The target is a DUF2694 domain-containing protein from Mycobacterium sp.

Target sequence: MQTQTESPTYVESSRDGAVMVEIDSDGLVQRVQIEPEVNAEWTAEVLAERLFHLYTLAVMRARCDHLKRMNEAGADLPPSDAWPSQEQVAAYRARWVTF

Starting nanobody, numbered sequentially along the chain: QVQLQESGGGLVQAGGSLRLSCAASGSGFRFVIMGWYRQAPGKEREFVATIFVVGVTLYADSVKGRFTISRDNAKNTVYLQMNSLKPEDTAVYYCAVYAIPRSPGAFPYRYWGQGTQVTVSS

All structures and binding effects described here come from modeling, and none has been tested experimentally.

## Step 1: Positions 30 and 52

What happens when the starting nanobody, our first reference, takes R30F in CDR1 and F52R in CDR2? Predicted affinity falls sharply. Binder R30 has no stable contact to lose, but binder F52 rests against target L51, and the variant cannot be placed with confidence. A charge beside that leucine is a plausible cause, though the two replacements cannot be separated.

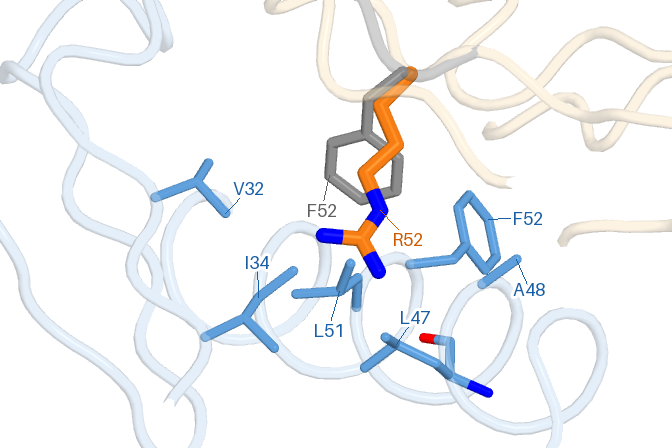
F52R near target V32, L47 and L51, with the variant laid onto the earlier pose; old side chains are gray, new ones orange and target residues blue. The close-ups each come from a single predicted structure, whose polar contacts are dashed; the text goes by what most predictions agree on, which may be fewer bonds.

## Step 2: Positions 56 and 58

How does CDR2 respond to V56Y and L58I? The pair is predicted to be harmful. In the reference, binder V56 meets target V32, and binder L58 lies against target L47 and A48. The variant's binding position is uncertain, so crowding by the larger tyrosine is only a guess.

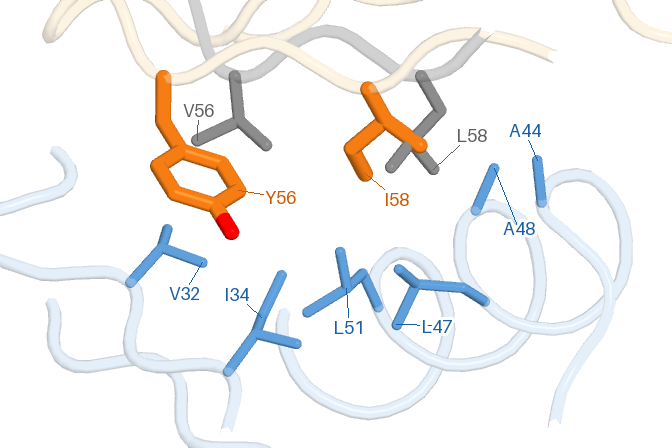
V56Y and L58I near target V32, I34, L47 and A48.

## Step 3: Positions 53 and 98

What about V53Q in CDR2 with Y98R in CDR3? Predicted affinity increases, and this design becomes the reference. Binder Q53 keeps the valine's contact with target V29. R98 still lies against target F52, as the tyrosine did, and adds a salt bridge to target E49, while binder F107 reaches target Y92. Arginine probably suits this spot because its hydrocarbon stem can cover a ring while its tip pairs with an acid, although Q53 may share the credit.

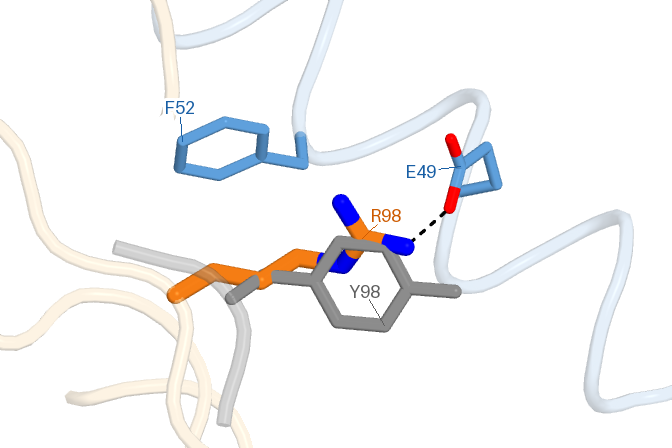
Y98R beside target E49 and F52.

## Step 4: Positions 53 and 108

Suppose we now make Q53L in CDR2 and P108M in CDR3? The design ranks worse, and both are dropped. Binder L53 adds target Y55 to its contact with V29. However, where binder P108 touches target F52 and T56, methionine keeps only F52, and binder F107 leaves target Y92. Proline restricts the backbone, so removing it may loosen the loop.

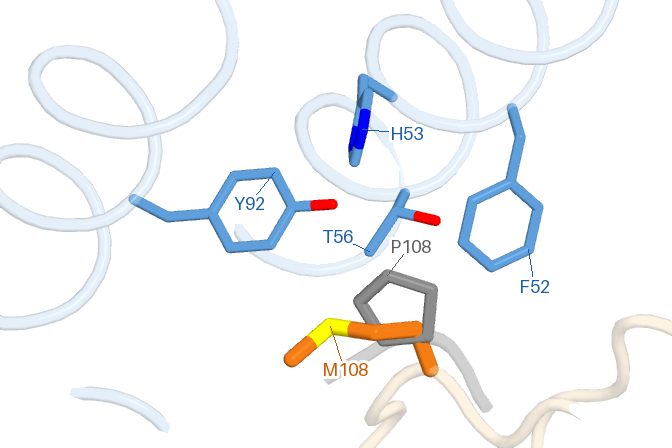
P108M among target F52, H53, T56 and Y92.

## Step 5: Positions 54 and 108

Where do V54I in CDR2 and P108Y in CDR3 lead? To a poorer predicted binder, so the reference stays. Binder I54 extends from target V29 to R31 and V32. Y108, like the methionine, holds target F52 but loses T56, and binder F107 shifts from target Y92 to T56 and V59. The shared loss of proline is suggestive, though neither step tests it alone.

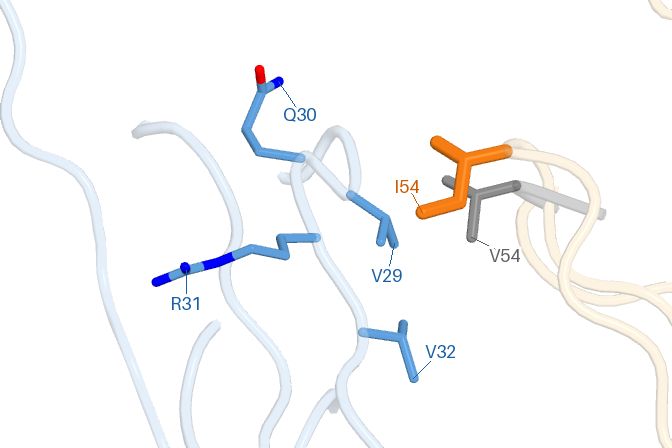
V54I beside target V29, R31 and V32.

## Step 6: Positions 33 and 106

What do I33L in CDR1 and A106P in CDR3 do? Predicted affinity rises greatly, giving a new reference. Binder L33 keeps target F52 and also reaches A48. Binder A106 only grazes target R63, whereas proline settles against V59 and M60. Elsewhere, binder F52 and Q53 engage target Y55, the latter by a hydrogen bond, and binder I100 meets target F52, although binder F107 loses target Y92. Closer nonpolar coverage of the target helix and a stiffer loop could both contribute.

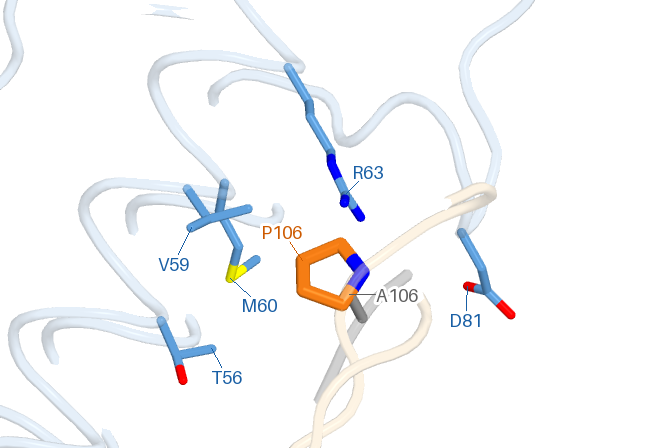
A106P near target V59, M60 and R63.

## Step 7: Positions 56 and 110

Do V56L in CDR2 and R110N in CDR3 matter? Together they are predicted to be harmless, but bring no gain and are not kept. Binder residue 56 trades target V32 for I34, and binder F52 loses target L51. Asparagine gives up the salt bridge from binder R110 to target E49. That bridge may be dispensable because binder R98 pairs with the same glutamate.

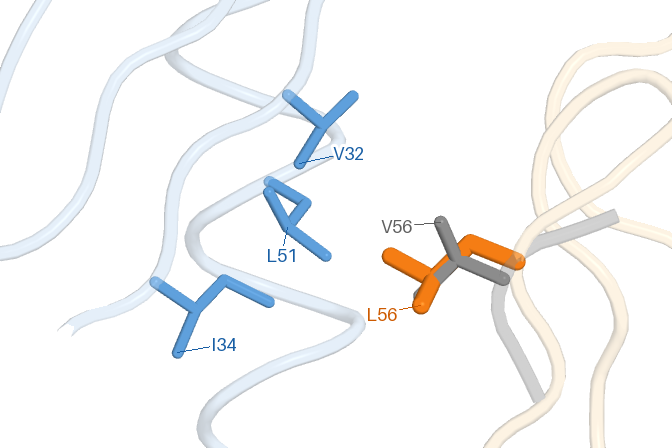
V56L near target V32, I34 and L51.

## Step 8: Positions 104 and 105

How do the adjacent CDR3 replacements P104R and G105I fare? The design ranks better and takes over as the reference. Binder R104 keeps the proline's backbone hydrogen bond to target R63 but loses contact with A82. Binder G105 only brushes the target, while isoleucine lies against D81, W83 and P84 in a target loop. Binder R98 also fits closer to target E49, and binder F52 loses target L51. Filling the space beside that loop may help, but either replacement could be responsible.

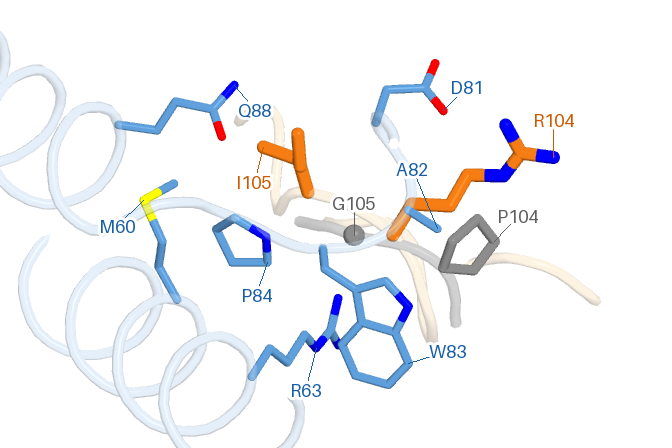
P104R and G105I near target R63, D81, W83 and P84.

## Step 9: Positions 30 and 105

What if R30S in CDR1 and I105S in CDR3 bring in serines? Predicted affinity is about unchanged, and the reference stands. By now binder R30 hydrogen-bonds to target Y55 and the backbone of D26, and serine loses both. Binder S105 keeps target P84 and exchanges D81 and W83 for a backbone-to-backbone hydrogen bond with A82. Position 105 therefore seems to have a polar alternative to nonpolar packing, unless the two effects cancel.

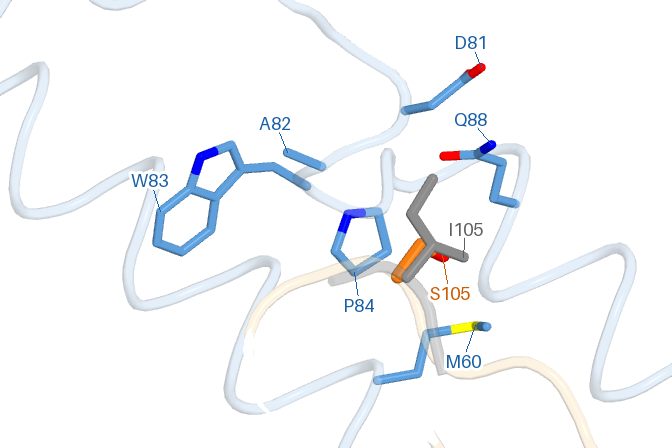
I105S beside target D81, A82, W83 and P84.

## Step 10: Positions 30 and 52

And if R30S is paired with F52W in CDR2? This is a much poorer predicted binder and is set aside. Binder S30 again has no lasting contact. Binder F52 sits among target V29, V32 and Y55, whereas tryptophan keeps Y55 and swaps the two valines for V21 and L51. Since R30S is tolerated in step 9, suspicion falls on the larger ring, which may fit this hollow badly.

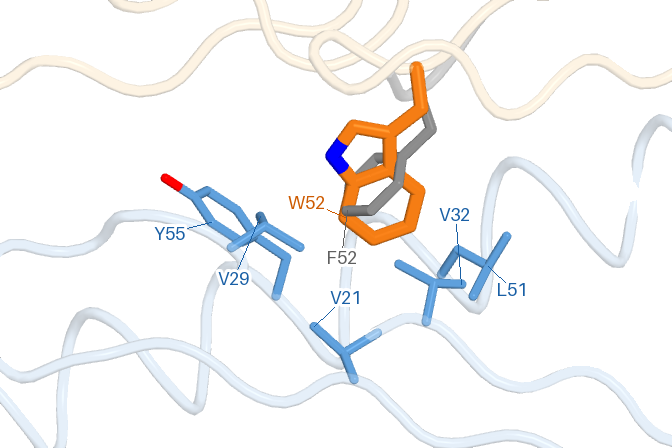
F52W among target V21, V29, V32, L51 and Y55.

## Step 11: Positions 30 and 52

How do R30I and F52L compare at the same sites? They rank about level with the reference and are not adopted. Binder I30 loses the arginine's hydrogen bonds and only skims target Y55 and R63. Binder L52 leaves target V29, V32 and Y55 for L51. Taken with the arginine and tryptophan variants, this suggests that position 52 needs a nonpolar side chain of moderate size, not necessarily an aromatic one.

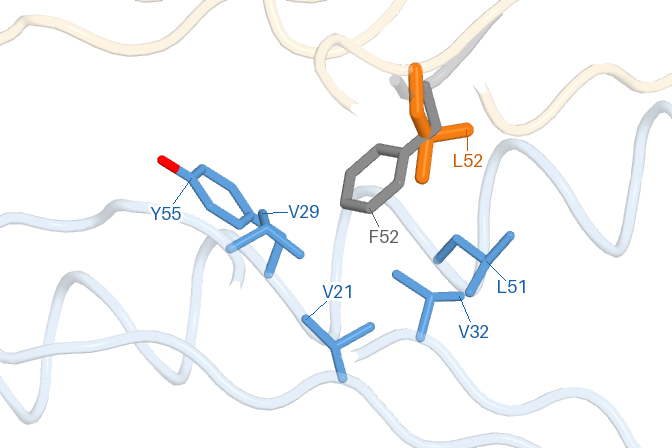
F52L near target V29, V32, L51 and Y55.

## Step 12: Positions 30 and 98

What follows from R30S with R98P in CDR3? Predicted affinity decreases steeply, so neither is kept. This time binder S30 retains a hydrogen bond to target Y55. P98 still touches target F52 but has no charge to pair with E49. Binder L33 also loses target A48, and framework Y37 loses its hydrogen bond to target E45. Proline is the likelier culprit, through the missing salt bridge, a distorted backbone at the base of CDR3, or both.

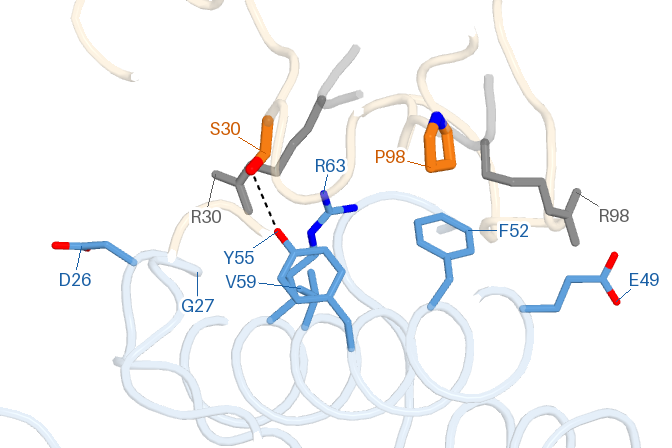
R30S and R98P with target D26, E49, F52 and Y55.

## Step 13: Positions 99 and 104

What is the effect of A99M and R104Y, both in CDR3? They are predicted to be very harmful and are discarded. Binder residue 99 hardly meets target F52 in either form. Y104 exchanges the backbone hydrogen bond to target R63 for one to D81, and touches M60. Meanwhile binder R30 loses target Y55, and binder R98 lies less closely against target E49. The loop may be repositioned, but these contacts do not fully explain so large a drop.

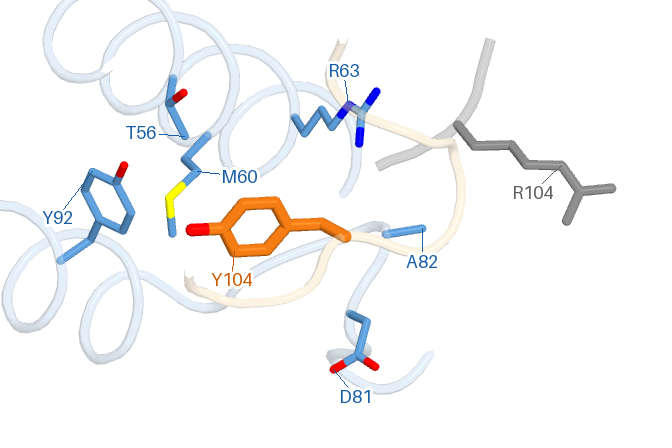
R104Y near target M60, R63 and D81, with the old binder laid onto the new pose.

## Step 14: Positions 32 and 100

What comes of V32F in CDR1 and I100F in CDR3? The design ranks far worse, and the reference holds. Binder F32 adds target V29 to the valine's contacts with F52 and Y55. Binder I100 spans target F52, T56 and V59, but phenylalanine there reaches only Y55. Binder R30 loses target Y55, and binder L33 loses target A48. The added rings probably crowd a surface already occupied by the target's own aromatics.

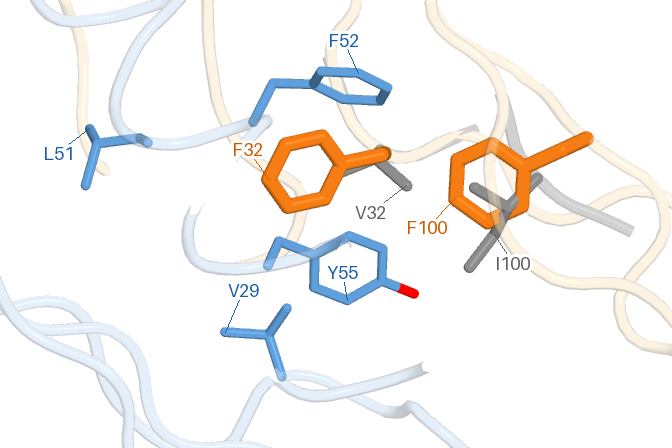
V32F and I100F near target V29, F52 and Y55, with the old binder laid onto the new pose.

## Step 15: Positions 101 and 108

How does CDR3 take P101E and P108W? Predicted affinity falls, and we keep the reference. Binder P101 accepts a backbone hydrogen bond from target R63, while glutamate finds no steady partner. Binder P108 now lies against target F52, Y92 and W96, and tryptophan keeps these and adds H53. Binder R104 trades its bond to target R63 for a salt bridge with D81. Losing both prolines may cost more in loop shape than the new contacts repay.

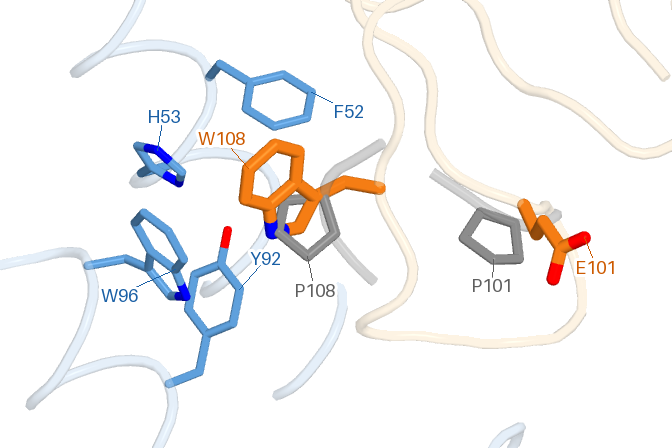
P101E and P108W, shown with target F52, H53, Y92 and W96.

## Step 16: Positions 58 and 59

What do L58V and Y59I change in CDR2? The pair is predicted to be neutral and is not carried forward. Binder V58 keeps target L47 and A48 and adds A44, while binder residue 59 only grazes A44 before and after. Valine, branched like isoleucine, is thus tolerated at position 58, hinting that V56Y is the larger problem in step 2.

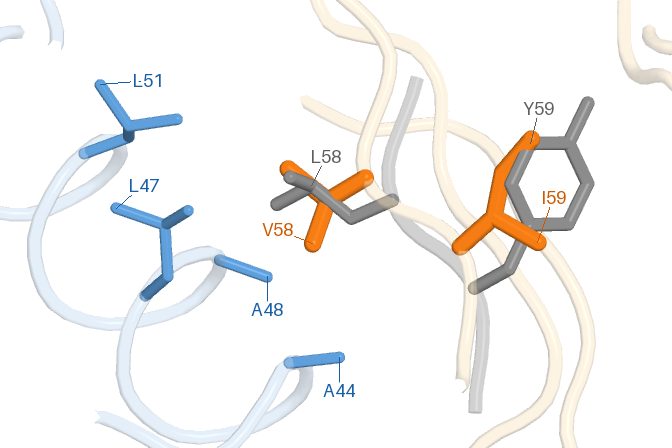
L58V and Y59I near target A44, L47 and A48.

## Step 17: Positions 105 and 108

What happens with I105F and P108W in CDR3? The result is a poorer predicted binder, and the reference is retained. Binder F105 leaves target W83 and P84 for T56, M60 and R63, with a backbone hydrogen bond to D81. W108 gains target H53 but loses Y92. Every design lacking P108 ranks worse, which suggests that the proline matters, though it is never replaced alone.

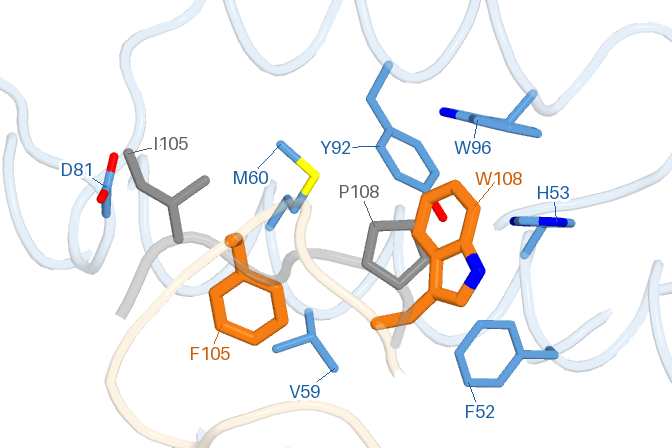
I105F and P108W among target F52, H53, M60, D81, Y92 and W96.

## What this target wants

The best design comes from step 8 and ranks far better than the start, with a confidently modeled interface. It carries I33L, V53Q, Y98R, P104R, G105I and A106P.

Final sequence: QVQLQESGGGLVQAGGSLRLSCAASGSGFRFVLMGWYRQAPGKEREFVATIFQVGVTLYADSVKGRFTISRDNAKNTVYLQMNSLKPEDTAVYYCAVRAIPRSRIPFPYRYWGQGTQVTVSS

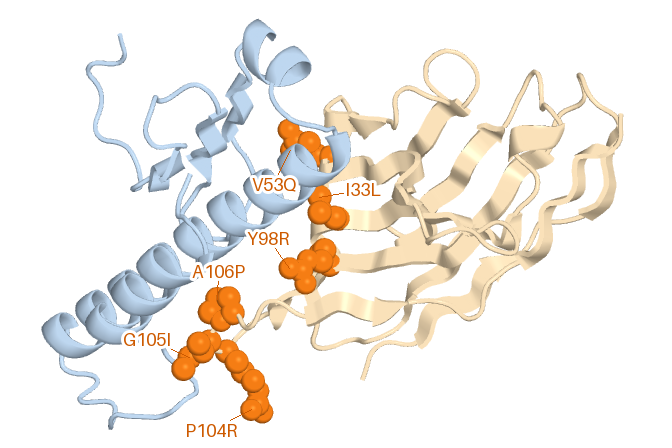
The final complex, with the target pale blue, the binder pale orange and side chains that differ from the start as orange spheres.

The predictions favor compact nonpolar side chains along the target helix bearing A48, F52, Y55 and V59, supplied by binder V32, L33, I100, P106 and P108. Position 52 suits phenylalanine or leucine, and position 58 leucine or valine. They favor arginine at 98 opposite target E49, and a CDR3 backbone that hydrogen-bonds to target R63. Framework Y37 and F47 cover target E45, while binder positions 30 and 110 appear more forgiving, and 105 accepts isoleucine or serine.

Since replacements come in pairs, individual blame remains an inference. Still, the predictions argue against charge or tryptophan at binder position 52, aromatic rings at 32, 56, 100 and 104, proline at 98, and giving up P108.